Tuning a minibinder against a Siphonobacter DUF6924 protein

The starting design was a helical minibinder of 69 residues, set against a DUF6924 domain-containing protein from an unclassified Siphonobacter. All structures and binding effects here are model predictions, and experiments might show something different.

Target sequence, possibly one domain of the protein: MATIPETEFPLILRTDFSNNDLVNMLYEEALKGNQEDEYTPYVEVLNDQSFEGFTPQDLLKLIPKDYAHNFMFILDSLTIQHPEHPFICLSLSEFTFGETLRFIPKELYILESNLFTANMLFEEFIDKTDIDGIFRATGWYS

Starting binder: SLLEEGVDYLQSKGFSYEEAKDITLKLMGKNPEKMIKIIARRFKISREEAEEQYHNMIMRKVIYAAENR

Co-folded model of the target and the binder:
């Protein structure tokens, strides 16, 4: 039976096990962080095949009652198939519980660092996604 | 306490005591002690410093809620 573990760092949870080489490359890109600021995101990767095909809604049912983290990341089938490989950010916060956004791998550190510190809230990231629902940090570097 | 600060701030913005309490408790989450320990370990700081950082994190959420609820 699949269970979501209590972890020190937020999870990247994998739900599509069809392409290990691509997934490993995407993990490397997502975990690279910001070299200029010397920031590496604090996440733990969960590659448990028992989560094959789970949706965010399936995962919400498995969140422990006293789970400490207010978000998790998901690598799913669309992450593999889409040319920009967008991960999911799933909110576990009380006011946005179960809401999702997509983001490109290189921007994972922005989500992780700002959501963990509450420097930005999930609602604020929703407002900053591109028109197609994918957060790319458009305009943040100019 | 952090709950009292959150409630006081929200009441100063026009929320009732019960609304302010409900909002603040929800923003503090279900496991503050676990989060404080996680903060202390991640940033390699004392328990007391982690509590202060946790306090600031929650108050940022409280301020945001007052402006958007």
């Amino acid at each position: 039976m699949a269970t979501i573990p209590e972890t020190e760092f937020p999870l990247i949870l994998r739900t599509d096990f069809s392409n290990n080489d691509l997934v490993n490359m995407l993990y490397e890109e997502a975990l690279k962080g910001n070299q200029e600021d010397e920031y590496t995101p604090y996440v733990e990767v969960l590659n448990d095949q028992s989560f094959e095909g789970f949706t965010p809604q399936d995962l919400l049912k498995l969140i422990p009652k006293d789970y400490a983290h207010n978000f998790m990341f998901i690598l799913d089938s669309l992450t593999i198939q889409h040319p920009e490989h967008p991960f999911i950010c799933l909110s576990l916060s009380e006011f946005t519980f179960g809401e999702t956004l997509r983001f490109i791998p290189k921007e994972l550190y922005i989500l992780e660092s700002n959501l963990f510190t509450a420097n930005m809230l999930f609602e604020e990231f929703i407002d900053k996604t591109d028109i197609d629902g994918i957060f790319r940090a458009t305009g943040w570097y100019s | 306490s952090l709950l009292e600060e959150g409630v006081d701030y929200l009441q100063s913005k026009g929320f009732s005591y019960e609304e302010a309490k409900d909002i603040t408790l929800k923003l503090m989450g279900k496991n503050p002690e676990k989060m404080i320990k996680i903060i202390a370990r991640r940033f390699k700081i004392s328990r007391e410093e982690a509590e202060e950082q946790y306090h600031n994190m929650i108050m940022r959420k409280v301020i945001y809620a007052a402006e958007n609820r």

The binder's second helix lay against target E94 and F95, using I23, K26 and L27. Its third helix gathered M35, I38, I39, R42 and F43 around target F116, while K34 and R42 formed salt bridges with target E6 and E112. The fourth helix ran along the target from T117 to E124. Each mutant below was made from the best design so far, called the reference, and every swap is in the binder.

1. K61Q changed a fourth-helix lysine that rested on target A118 and L121. The mutant was predicted to be a better binder than the start and became the reference. Glutamine kept the L121 contact, and binder K34 gained a hydrogen bond to the backbone of target D66. Removing a positive charge from beside a greasy leucine may have helped.

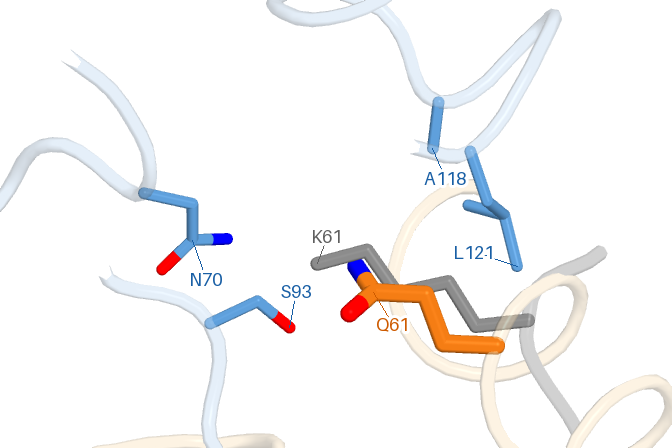
K61Q near target A118 and L121, with the old side chain gray, the new one orange and target residues blue. The close-ups each come from a single predicted structure, whose polar contacts are dashed; a bond that most other predictions lack is treated as absent in the text.

2. R60H replaced the neighboring arginine, which leaned on target A118. Against the reference, it likely lost on binding and was dropped. Histidine hydrogen-bonded to the backbone of target A118 and touched N119, so the contacts alone do not explain the loss. Arginine's reach and charge may matter with target E124 nearby.

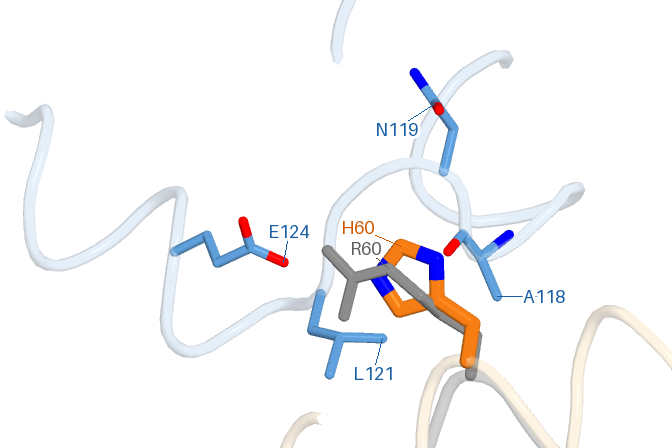
R60H with target A118, N119, L121 and E124.

3. K26R altered a second-helix lysine lying against target E94. This mutant was modelled as a stronger binder and took over as the reference. Arginine kept the contact and added a salt bridge to E94, probably because its broad, charged tip pairs well with a carboxylate.

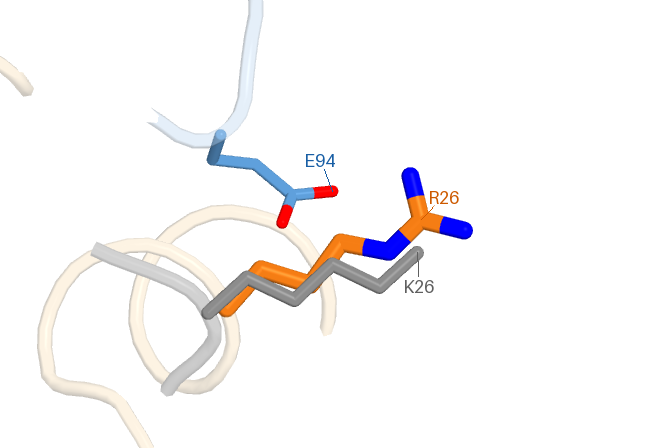
K26R beside target E94.

4. M35E swapped the third-helix methionine that sat against target A68 and F116. For predicted binding, it was severely detrimental and was discarded. No reliable bound arrangement emerged. Putting a negative charge between a methyl group and an aromatic ring would plausibly be costly.

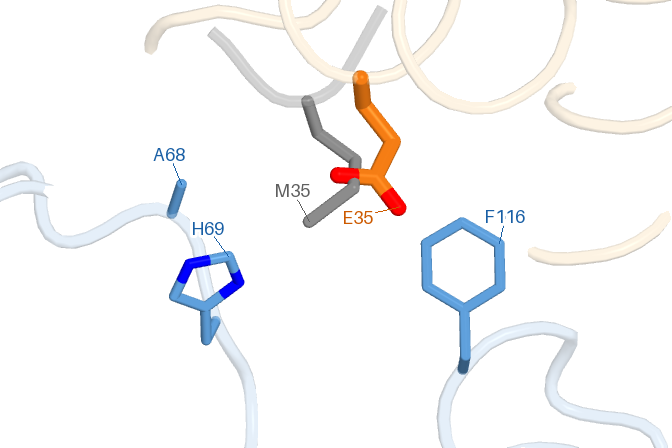
M35E among target A68, H69 and F116.

5. L27A+I39V trimmed two side chains, L27 against target F95 and I39 against target F116. The change seemed to help predicted binding, and both swaps entered the reference. Each smaller residue still touched its phenylalanine. Binder R26 traded its salt bridge for a hydrogen bond to the backbone of target E94 and reached F95, while binder K34 let go of target D66. Less bulk may have let the helices settle better, though neither swap was tested alone.

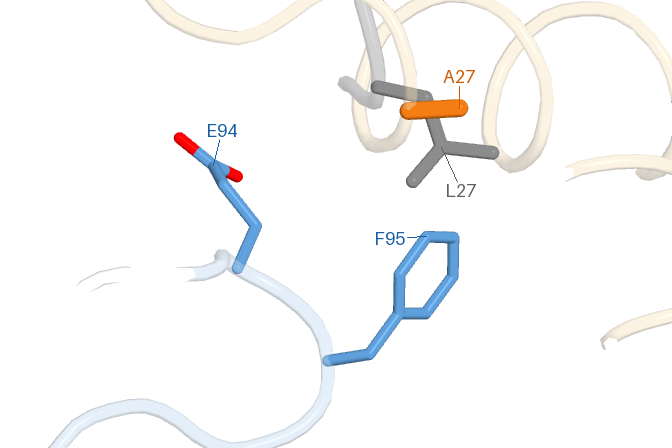
L27A next to target E94 and F95.

6. M35R put arginine in place of the methionine touching target A68 and F116. It was predicted to be strongly unfavorable for binding, so methionine stayed. Arginine hydrogen-bonded to the backbone of target F116 but lost the packing on both residues. With either charge faring badly, this spot appeared to need nonpolar contact.

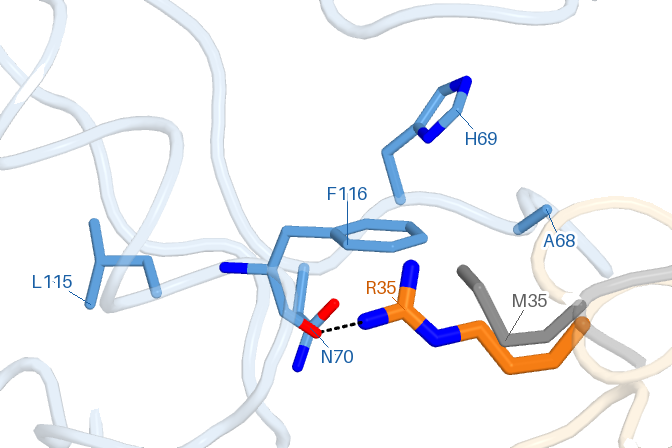
R35 from the M35R swap, with target A68, H69, L115 and F116.

7. I38P+R41K+Q61E changed residues that respectively touched target F116, formed a salt bridge with target E8 and rested on target L121. The mutant was computed to be about as good a binder as the reference, which stayed in place. Proline shifted to target E8 and F9, lysine kept the salt bridge, and glutamate touched target F95 and L121. Proline usually strains a helix, so the tie may hide offsetting effects.

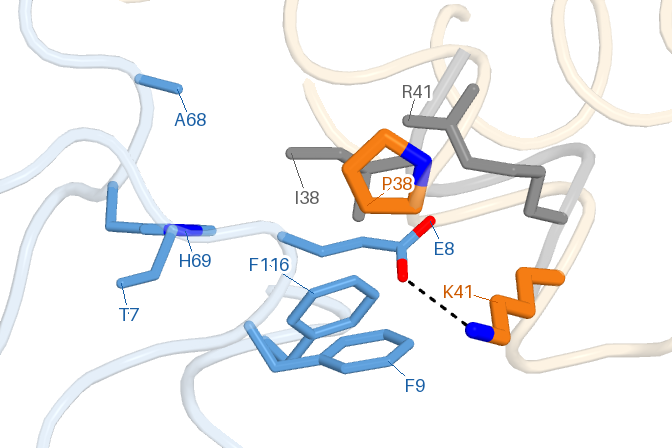
I38P and R41K near target E8, F9 and F116.

8. I23V+V39M+R42Y involved I23 on target F95, V39 on target F116, and R42, which lay against target Y42 and F116 while pairing with E112. The mutant likely lost on binding by a wide margin and was rejected. It could not be placed on the target with confidence. Tyrosine cannot form arginine's salt bridge and methionine may have crowded F116, but the blame cannot be divided.

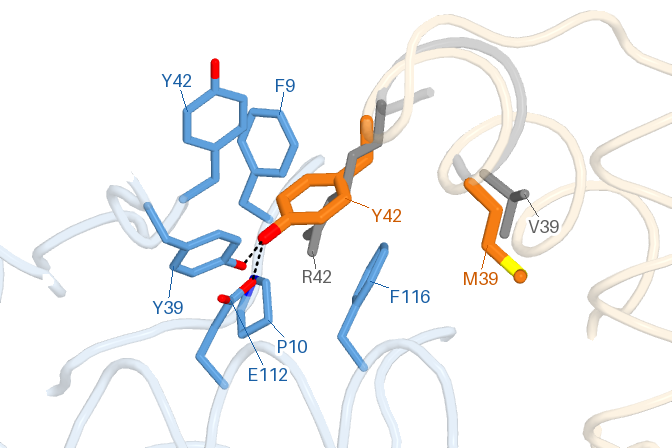
R42Y and V39M with target Y42, E112 and F116.

9. I23Q+K30R+F43L changed the residues at 23 and 43, which touched target F95 and F116, and a loop lysine that met target K65 and D66 and paired with E94. The mutant was modelled as an equally effective binder and was not adopted. Arginine kept those loop contacts and added hydrogen bonds to the backbone of target Y67, H69 and L92. Glutamine only grazed F95 and leucine had no lasting target contact, so gains and losses may have cancelled.

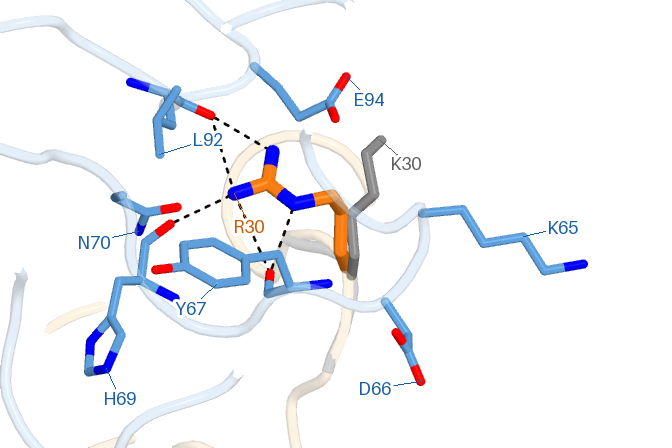
K30R among target K65, D66, Y67, H69, L92 and E94.

10. R26H replaced the arginine that lay on target E94 and F95 and hydrogen-bonded to the E94 backbone. In the predictions it was detrimental to binding, and arginine was retained. Histidine touched both residues but missed the hydrogen bond. Being shorter and mostly uncharged, it was probably a poorer partner for this acidic spot.

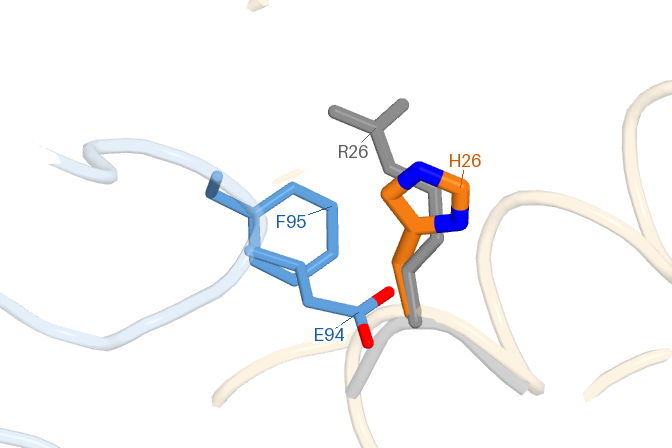
R26H beside target E94 and F95.

11. R26K+A27Y changed that same arginine along with the alanine facing target F95. The pair seemed to hurt predicted binding and was set aside. Both new residues touched F95, but lysine lacked the backbone hydrogen bond to target E94, and binder K30 left target K65 and D66. The swaps undid an earlier gain at 26 and added bulk at 27, so either could have contributed.

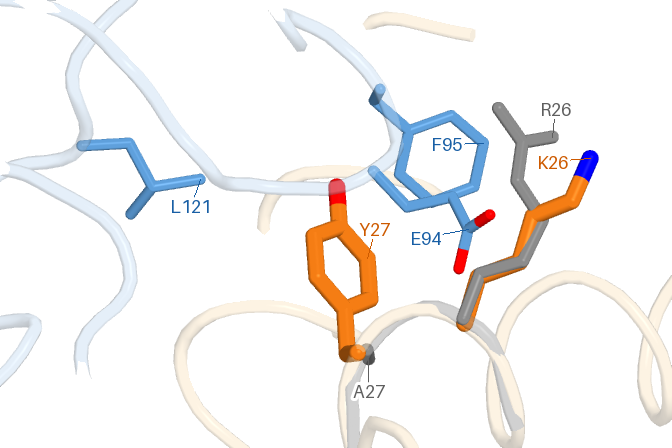
R26K and A27Y against target E94 and F95.

12. A27V+M35V placed valine at one position facing target F95 and another facing target A68 and F116. The combination was computed to be very unfavorable for binding and went no further. No trustworthy complex was obtained. Valine is nonpolar but short and branched, so it may have failed to fill methionine's place, although the swap at 27 could share the blame.

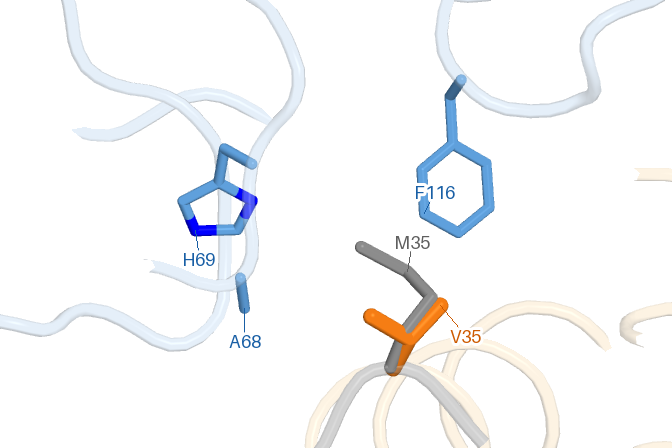
M35V with target A68, H69 and F116.

13. E5T+Y54F+A65I changed one residue in the first helix and two in the fourth, none in steady contact with the target. The mutant was predicted to be a better binder and became the reference, with all three swaps. Isoleucine now reached target F95, while T5 and F54 stayed off the interface. The added hydrophobic contact is the obvious explanation, but the other swaps could have acted through the binder's fold.

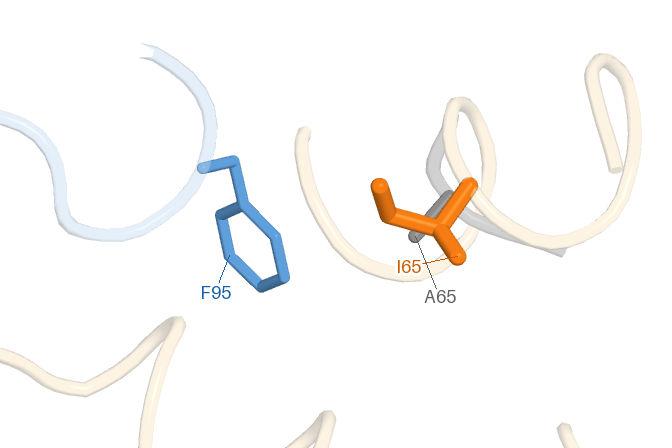
A65I next to target F95.

14. A27Y+N31L+K34A altered the alanine at target F95 and two residues touching target A68. Of those, N31 also hydrogen-bonded to the backbone of target D66, and K34 paired with target E6. The mutant likely lost heavily on binding and was discarded. Its position on the target was uncertain. Leucine and alanine side chains cannot supply those polar links, and tyrosine may have added crowding.

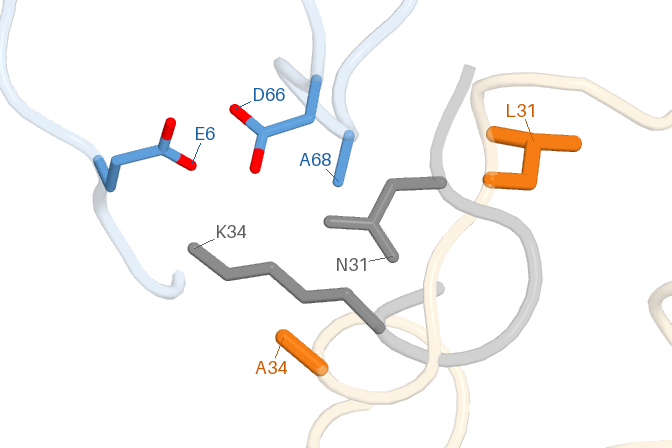
N31L and K34A overlaid on the reference pose, with target E6, D66 and A68.

15. I23L+I38L+R60M changed residues resting on target F95, F116 and A118, respectively. The mutant was modelled as a weaker binder, leaving the reference unchanged. L23 only brushed F95, L38 touched target E8 instead of F116, and M60 lay on target A118 and N119. Looser packing on both rings may have mattered, as may the loss of arginine at 60.

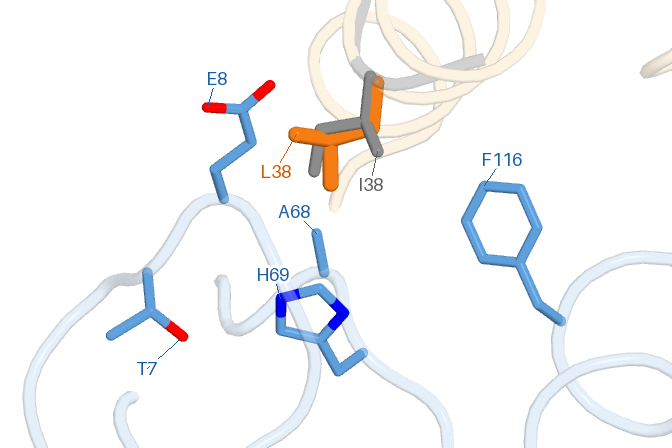
I38L near target E8, A68 and F116.

16. A27G+R42V+Q61M replaced the alanine on target F95, the arginine spanning target Y42, E112 and F116, and the glutamine on target F95 and L121. For predicted binding, the set was highly detrimental and was dropped. No dependable binding mode was found. Valine lacks arginine's reach and charge, and glycine can loosen a helix, but no single cause was isolated.

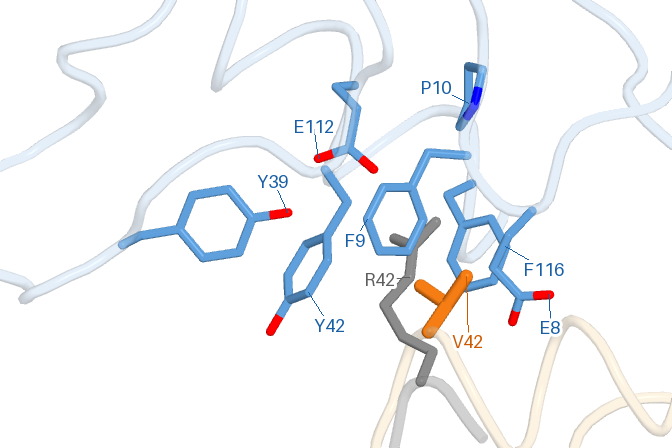
R42V overlaid on the reference pose, with target Y42, E112 and F116.

17. R41E+R42D reversed the charges of two third-helix arginines that formed salt bridges with target E8 and E112. The change seemed to hurt predicted binding badly, and both arginines stayed. The mutant had no convincing placement on the target. Acids facing these glutamates would be expected to turn attraction into repulsion.

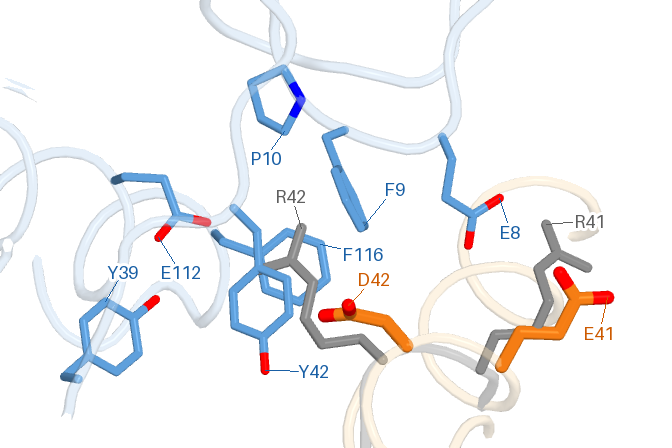
R41E and R42D overlaid on the reference pose, with target E8, Y42, E112 and F116.

18. M35L+V39I+Q53V changed the methionine on target A68 and F116, the valine on F116, and a glutamine off the interface. The set was computed to be strongly unfavorable for binding and was not kept. Isoleucine still met F116, but leucine made only glancing contact with it and A68, and binder I23 lost target F95. Position 35 may need methionine's slender, flexible shape as well as its greasiness, though the other swaps cloud that reading.

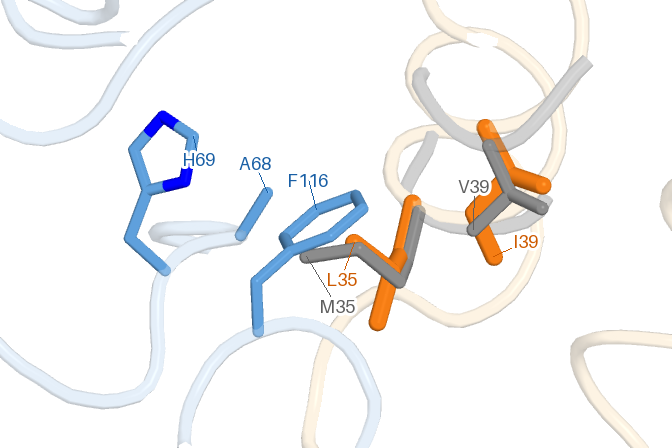
M35L and V39I around target A68, H69 and F116.

19. A27F enlarged the alanine facing target F95. The mutant was predicted to be a worse binder than the reference and was rejected. Phenylalanine touched F95, but binder R26 lost both that ring and its hydrogen bond to the backbone of target E94. The larger side chain probably displaced a useful neighbor.

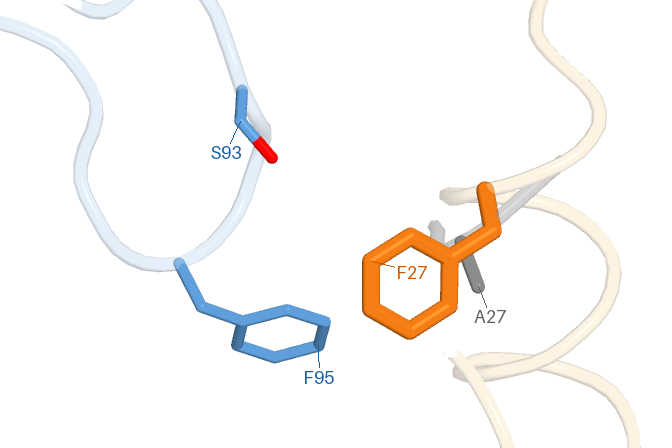
A27F beside target S93 and F95.

The best design overall was mutant 13, carrying E5T+K26R+L27A+I39V+Y54F+K61Q+A65I. It was predicted to bind far better than the start, with a confidently modelled interface in which R26 held target E94 through both a salt bridge and a backbone hydrogen bond.

Final binder: SLLETGVDYLQSKGFSYEEAKDITLRAMGKNPEKMIKIVARRFKISREEAEEQFHNMIMRQVIYIAENR

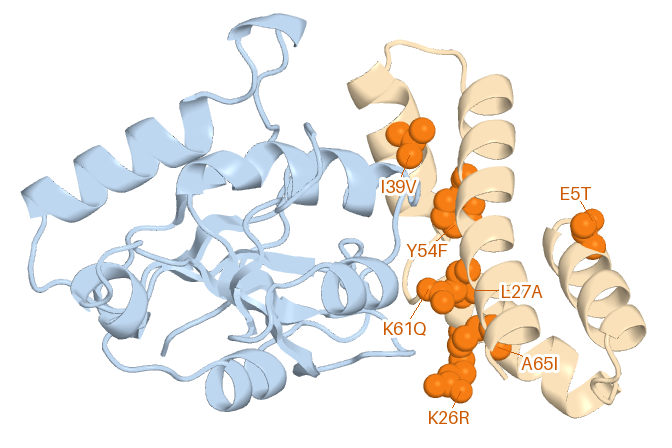
The whole final complex, with the target pale blue, the binder pale orange and side chains that differ from the start as orange spheres.

For this target, the predictions favor fitted nonpolar packing around two phenylalanines. Target F116 was covered by binder M35, I38, V39, R42 and F43. Methionine at 35 looked especially important, since every mutant that replaced it fared far worse, whereas 38 and 43 could change within combinations that tied. Target F95 was met by binder I23, R26, A27, Q61 and I65, with a small residue favored at 27 and a larger hydrophobic one apparently welcome at 65.

Around those patches, the predictions favor positive side chains facing the target's acids: arginine at 26 for E94, lysine at 34 for E6, arginine or perhaps lysine at 41 for E8, and arginine at 42 for E112. They also support keeping N31 by the backbone of target D66, arginine at 60, and glutamine over lysine at 61. The things to avoid are a charge at 35, aromatic bulk at 27, histidine at 26 or 60, and acids at 41 and 42 together.